The starting design is an antibody Fv set against a helix of a bacterial OmpA family protein.

Target: MAIKVQGYPGSRVVIDGHTDSVGSKEYNQELSVNRAKAVRDYFLTIENLINFQIEIHGYGESQPIAPNETEEGREKNRRVEIIIVP

Starting design: VH: QVQLVQSGGEVKKPGASVKVSCKASGYNLGDYTVSWVRQAPGQGLEWMGWILADFGFKKYAQKVQGRVSMTIDTHTSTANMELRSLRSDDTAVYYCAKGGSPDQGEIFSDGMGVWGQGTTVTVSS VL: DVVMTQSPLSLPVTLGQPASISCRSSQSLLHPDGINLLSWFQQRPGQSPRRLIYKASTRASGVPDRFSGSGSGTDFTLKISRVEAEDVGVYYCMQGLRSPFTFGGGTKVEIK

Binder residues carry H: or L: for the heavy or light chain, numbered sequentially along each, and target residues have no prefix. CDR-H3 lies along the helix from Leu31 to Thr45, while CDR-H2 covers Arg35, Tyr42 and Ile46. CDR-L1 meets Arg40, Asp41 and Leu44, and CDR-L3 hydrogen-bonds to the backbone at Leu44 and Thr45. All structures and outcomes here come from computation, not experiment.

Do glycine in place of H:Phe57, which rests on Tyr42, and arginine in place of L:Ser99, which hugs Thr45, improve predicted recognition? No, it worsens sharply, and the binder cannot be placed reliably. Losing the ring, crowding Thr45, or both could be responsible.

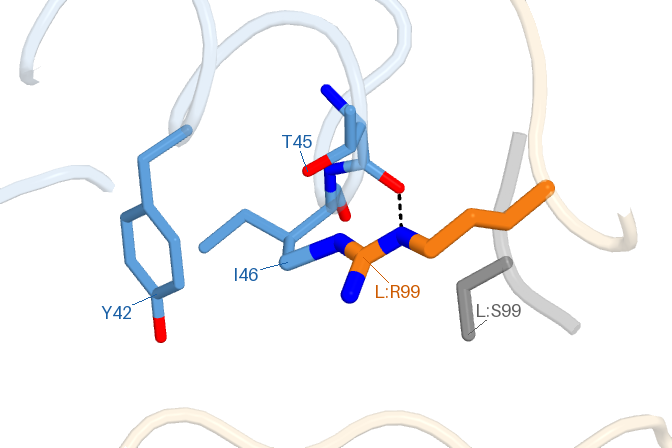
Arginine in place of L:Ser99 near Tyr42, Thr45 and Ile46, with the old side chain gray, the new one orange and target residues blue. Here and below, any dashes link polar atoms that lie close in one sampled model; only those that persist from model to model count as bonds in the text.

H:Phe108 lies against Asp41 and Thr45, and L:Asp33 forms a salt bridge with Arg40. Could aspartate in place of H:Phe108 and threonine in place of L:Asp33 cost the binder some grip? Yes, the predicted grip loosens greatly, leaving the pose uncertain. The swaps remove a charge partner for Arg40 and probably bring a repelling charge near Asp41.

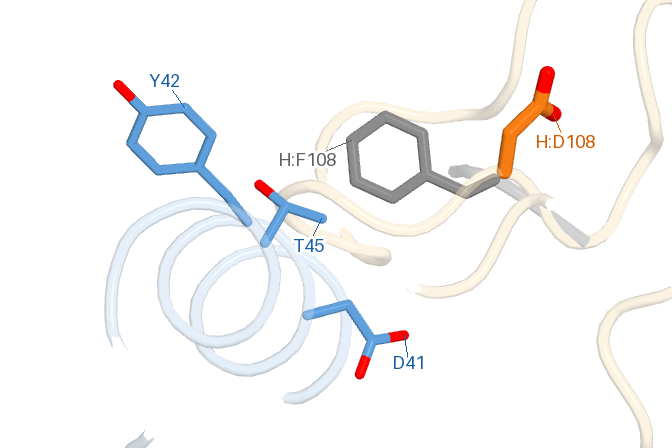
Aspartate in place of H:Phe108, laid onto the earlier pose beside Asp41, Tyr42 and Thr45.

Is a variant with valine in place of L:Pro32, which touches Leu44, and alanine in place of L:Ser99, beside Thr45, predicted to bind more strongly? Yes, it appears to, and it becomes the working design. Valine reaches Arg40 as well as Leu44, while alanine packs less against Thr45 but keeps the backbone hydrogen bond. Broader nonpolar contact may help, though neither swap is tested alone.

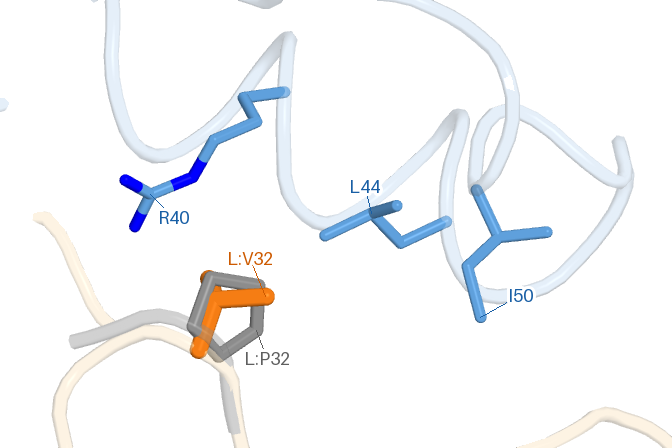
Valine in place of L:Pro32, with Arg40, Leu44 and Ile50.

Do phenylalanine in place of L:Val32, against Arg40 and Leu44, and glycine in place of L:Phe101, against Thr45, improve predicted recognition? No, it falls steeply. The new ring keeps valine's partners and adds Ile54, but glycine loses touch with the target. Uncovering Thr45 is a plausible cause.

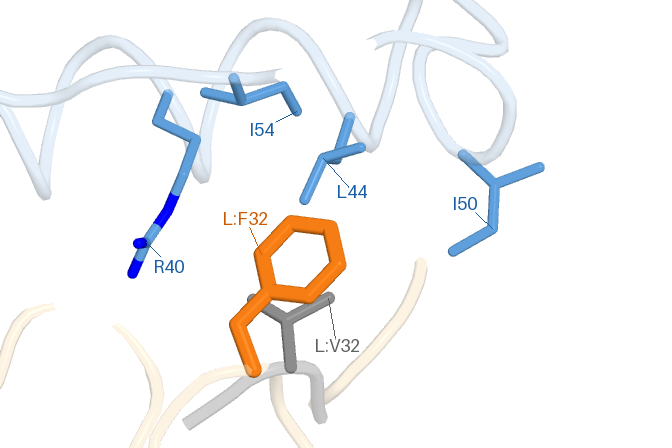
Phenylalanine in place of L:Val32, with Arg40, Leu44, Ile50 and Ile54.

Could methionine in place of H:Ile107, which sits on Ala38, cost some grip? No, the modelled grip stays about as before, so the swap is set aside. The longer, flexible chain also reaches Asp41 and Tyr42, yet the extra contact brings no evident benefit.

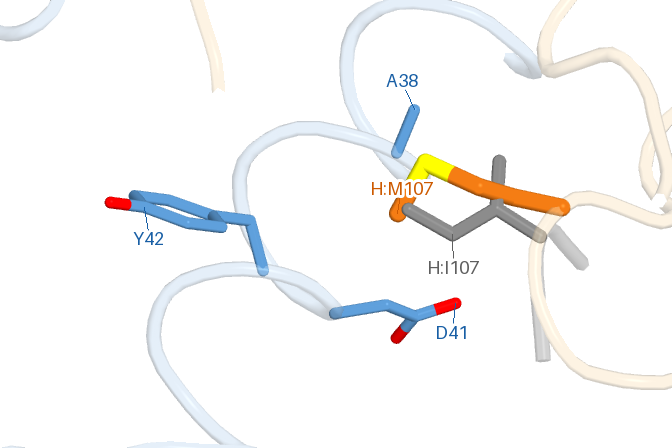
Methionine in place of H:Ile107, with Ala38, Asp41 and Tyr42.

H:Asp103 touches Leu31, hydrogen-bonds to Asn34 through backbone and pairs with Arg35, while L:Ala99 bonds to the Thr45 backbone. Is a variant with tyrosine in place of H:Asp103 and leucine in place of L:Ala99 predicted to bind more strongly? No, it appears weaker. Tyrosine keeps only Leu31. Leucine keeps the backbone bond and leans on Thr45, which L:Phe101 no longer covers. Either bulky newcomer may disturb the fit.

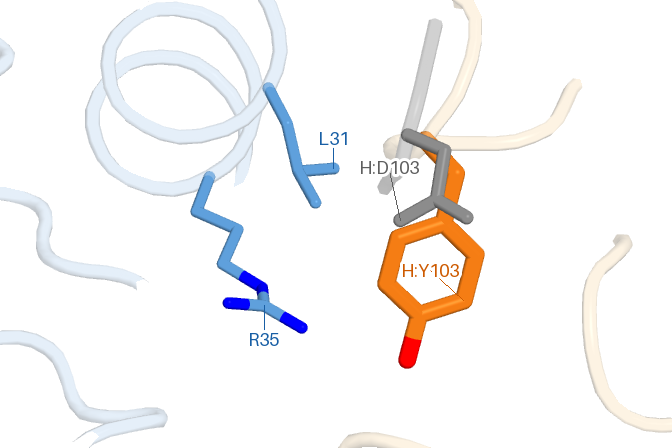
Tyrosine in place of H:Asp103, with Leu31 and Arg35.

Do phenylalanine in place of H:Gly56, which has no lasting contact, and arginine in place of H:Gln104, which grazes Asn34, improve predicted recognition? No, it is essentially unaffected, and the working design stands. The ring only brushes Met1 and arginine only skims Asn34, suggesting that both positions are peripheral.

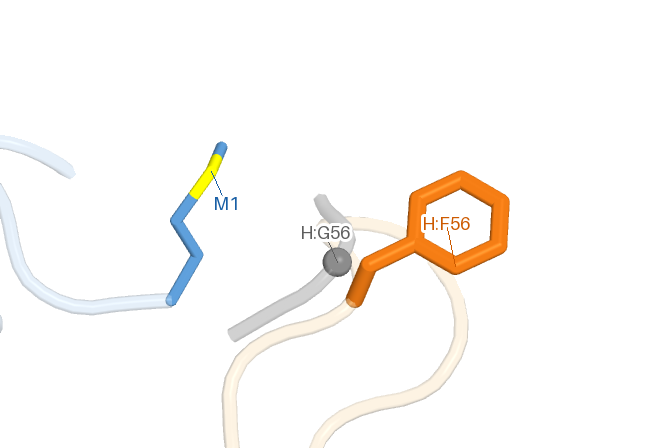
Phenylalanine in place of H:Gly56, with Met1.

H:Gly105 lies lightly against Asn34, Lys37, Ala38 and Asp41. Could aspartate in place of H:Gly105, with asparagine in place of L:Asp33, the partner of Arg40, cost some grip? Yes, the predicted grip loosens drastically. The new aspartate just grazes Asn34, neutral asparagine cannot form the salt bridge, and L:Val32 also slips off Arg40. Lost charge pairing and an intruding side chain may both matter.

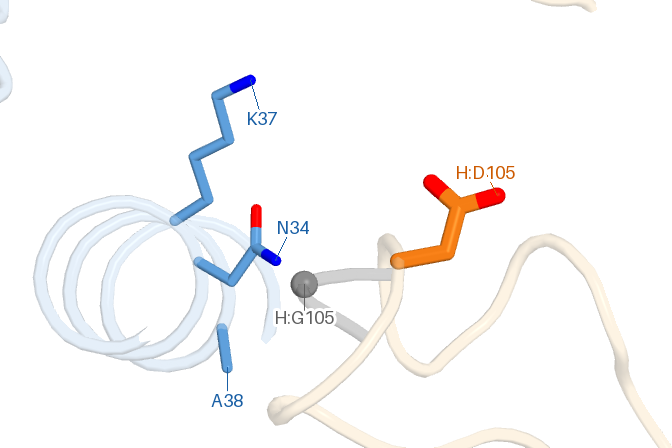
Aspartate in place of H:Gly105, with Asn34, Lys37 and Ala38.

Is a variant with leucine in place of H:Asp103, the partner of Leu31, Asn34 and Arg35, predicted to bind more strongly? No, it appears comparable and is not kept. Leucine retains the Leu31 contact and the backbone bond to Asn34 but gives up the salt bridge. That bridge therefore seems dispensable, and its loss is unlikely to explain the tyrosine round by itself.

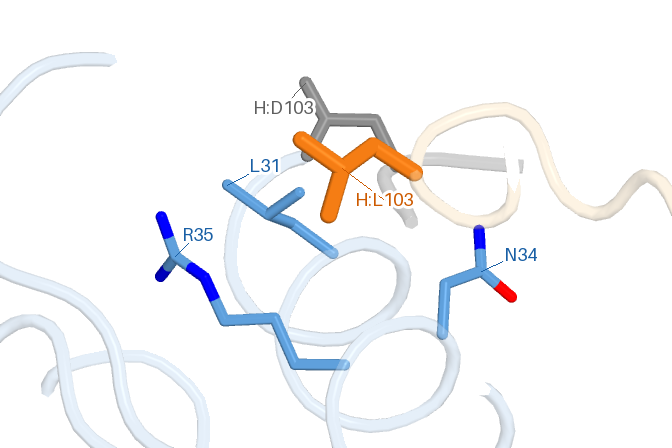
Leucine in place of H:Asp103, with Leu31, Asn34 and Arg35.

Does leucine in place of H:Phe108, now against Asp41, Tyr42 and Thr45, improve predicted recognition? Yes, and the swap joins the working design. Leucine keeps Asp41 and Thr45. H:Lys58 gains a backbone hydrogen bond to Tyr42 and H:Ile107 moves against that ring, while H:Trp50 draws back from it and H:Lys59 leaves Ile46. A smaller nonpolar side chain perhaps lets the loops settle better around Tyr42.

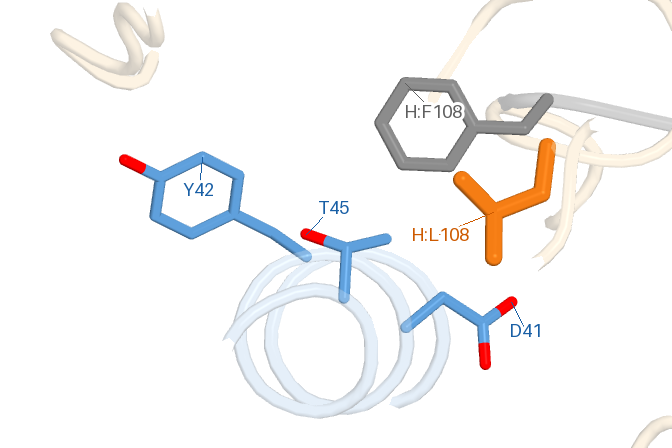
Leucine in place of H:Phe108, with Asp41, Tyr42 and Thr45.

Could histidine in place of H:Gly105, which skims Asn34, Lys37 and Asp41, cost some grip? Yes, the modelled grip loosens. Histidine does lie against Asn34 and Lys37, so lack of contact is no explanation. The loop may need glycine's small size or backbone freedom.

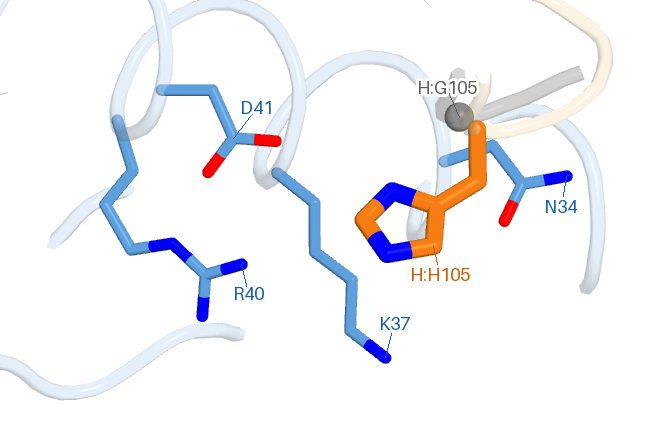
Histidine in place of H:Gly105, with Asn34, Lys37, Arg40 and Asp41.

Is a variant with leucine in place of H:Trp50, which grazes Tyr42, and methionine in place of H:Phe57, which covers Val39 and Tyr42, predicted to bind more strongly? No, it appears weaker. Methionine keeps both partners and leucine brushes Ile46, but H:Ile107 leaves Tyr42 and L:Arg98 loses its bond to Leu44. The aromatic rings may help brace the wider interface.

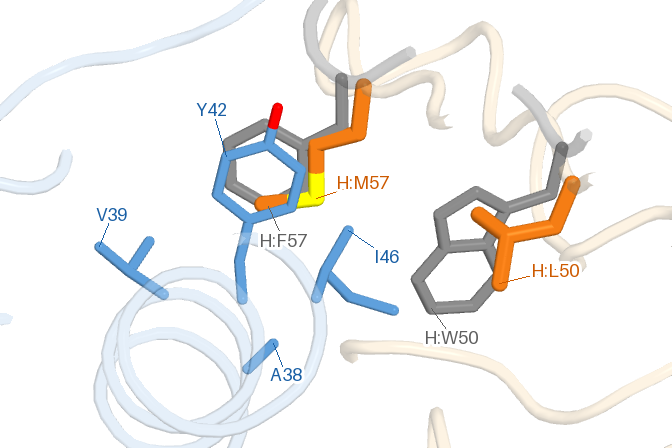
Leucine in place of H:Trp50 and methionine in place of H:Phe57, with Ala38, Val39, Tyr42 and Ile46.

Does arginine in place of H:Gly105, close to Asn34, Lys37 and Asp41, improve predicted recognition? No, it worsens greatly. Arginine finds no lasting partner, H:Asp103 loses its bond to Asn34, and H:Ile107 leaves Tyr42. The long side chain probably unsettles CDR-H3.

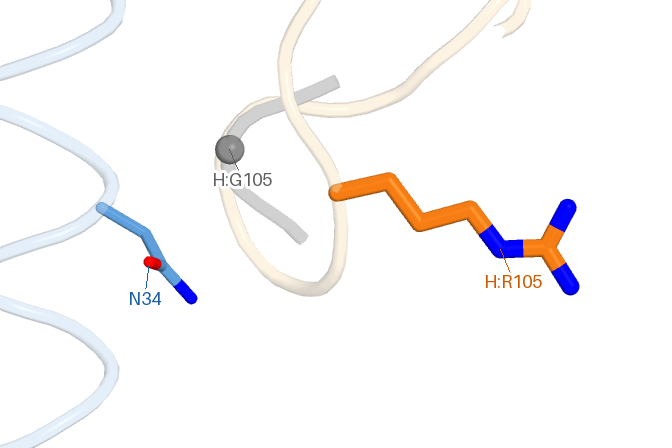
Arginine in place of H:Gly105, with Asn34.

Could threonine in place of that same lightly touching H:Gly105, with isoleucine in place of L:Val32, against Arg40 and Leu44, cost some grip? Yes, the predicted grip loosens. Threonine makes no stable contact, and isoleucine keeps Arg40 but loses Leu44. The result fits a preference for glycine, although isoleucine may share the blame.

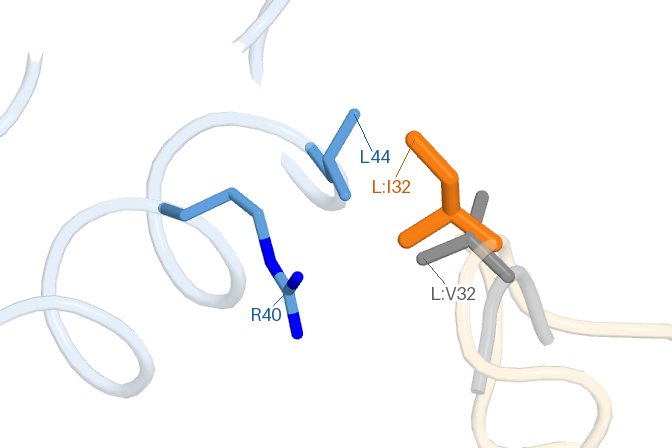
Isoleucine in place of L:Val32, with Arg40 and Leu44.

Is a variant with serine in place of H:Phe57, over Val39 and Tyr42, predicted to bind more strongly? No, it appears weaker. Serine still meets Tyr42 but not Val39. Amid other shifts, H:Phe55 leaves Arg35 and H:Pro102 leaves Ala38. A small polar group seems a poor cover for this hydrophobic patch.

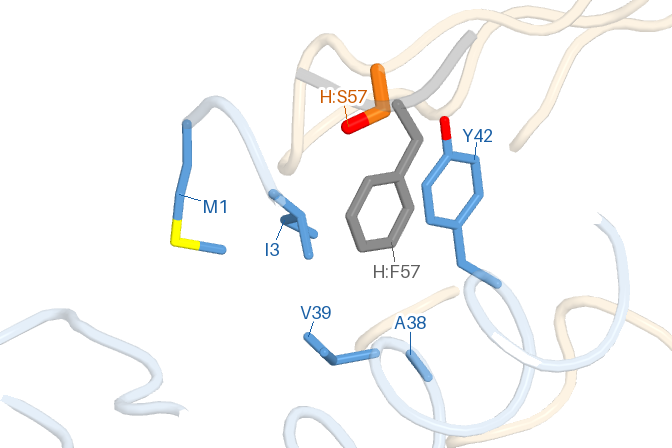
Serine in place of H:Phe57, with Ala38, Val39 and Tyr42.

Do serine in place of H:Gly100, which has no lasting contact, and methionine in place of H:Ile107, now against Ala38, Asp41 and Tyr42, improve predicted recognition? Yes, and both enter the working design. Serine stays clear of the target, and methionine only grazes Asp41. H:Phe55 and H:Phe57 gain Ala38 and H:Lys59 regains Ile46, while H:Asp103 loses its Asn34 bond and H:Leu108 leaves Thr45. The benefit may come indirectly, through loop shape. Methionine alone was neutral in an earlier design, so the credit remains uncertain.

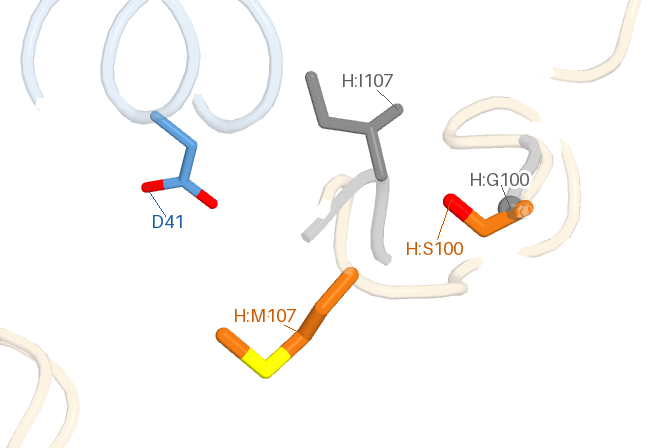
Serine in place of H:Gly100 and methionine in place of H:Ile107, with Asp41 and the old binder laid onto the new pose.

H:Gly105 now just brushes Asn34, while L:Arg98 bonds to the Leu44 backbone and lies against Glu47 and Ile50 in the loop beyond the helix. Could valine in place of H:Gly105 and glutamate in place of L:Arg98 cost some grip? Yes, the modelled grip loosens severely. Valine meets Glu30 and Asn34, but glutamate loses all of arginine's contacts. Repulsion from Glu47 may compound the loss of glycine.

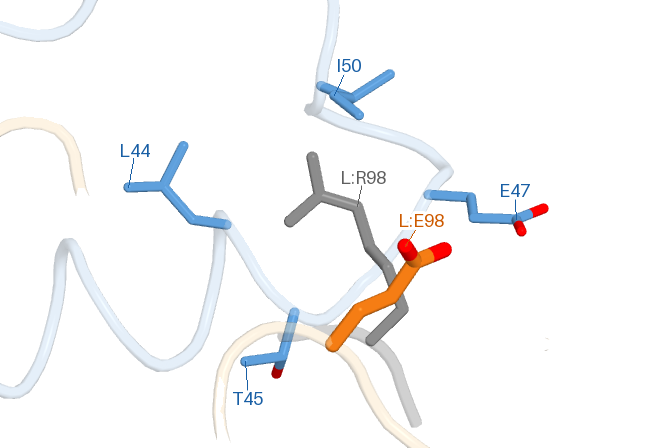
Glutamate in place of L:Arg98, with Leu44, Thr45, Glu47 and Ile50.

The best design overall carries H:Ser100, H:Met107, H:Leu108, L:Val32 and L:Ala99. It has a confidently modelled interface and is predicted to bind far better than the starting design.

Final design: VH: QVQLVQSGGEVKKPGASVKVSCKASGYNLGDYTVSWVRQAPGQGLEWMGWILADFGFKKYAQKVQGRVSMTIDTHTSTANMELRSLRSDDTAVYYCAKGSSPDQGEMLSDGMGVWGQGTTVTVSS VL: DVVMTQSPLSLPVTLGQPASISCRSSQSLLHVDGINLLSWFQQRPGQSPRRLIYKASTRASGVPDRFSGSGSGTDFTLKISRVEAEDVGVYYCMQGLRAPFTFGGGTKVEIK

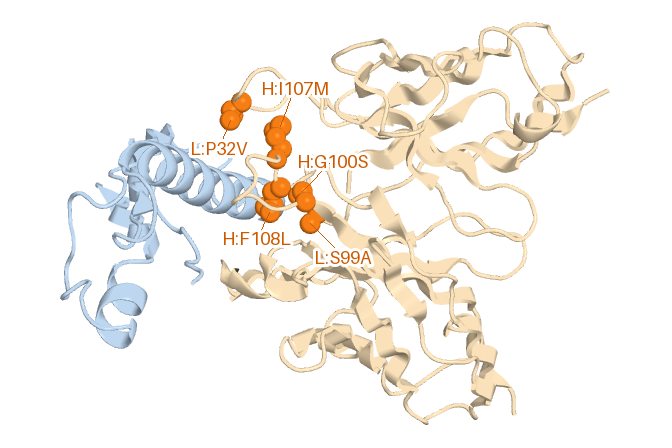
The final complex, with the target pale blue, the binder pale orange and side chains that differ from the start as orange spheres.

For this target, the predictions favor nonpolar cover along the helix: an aromatic H:Phe57 over Ala38, Val39 and Tyr42, with H:Phe55 alongside, and leucine over phenylalanine at H:108 against Asp41 and Tyr42. H:103 accepts aspartate or leucine beside Leu31.

On the light chain, the evidence comes from paired swaps and is less certain. It favors valine at L:32 against Arg40 and Leu44, an acidic L:Asp33 for Arg40, and L:Arg98 bonding to the Leu44 backbone. At Thr45 it favors a small residue at L:99, bonding through its backbone, with the ring of L:Phe101 nearby.

The predictions argue against any of the side chains tried in place of H:Gly105, against stripping the rings from H:57 or L:101, and against negative charge facing Asp41 or Glu47. They also show that added contact does not by itself make a better design.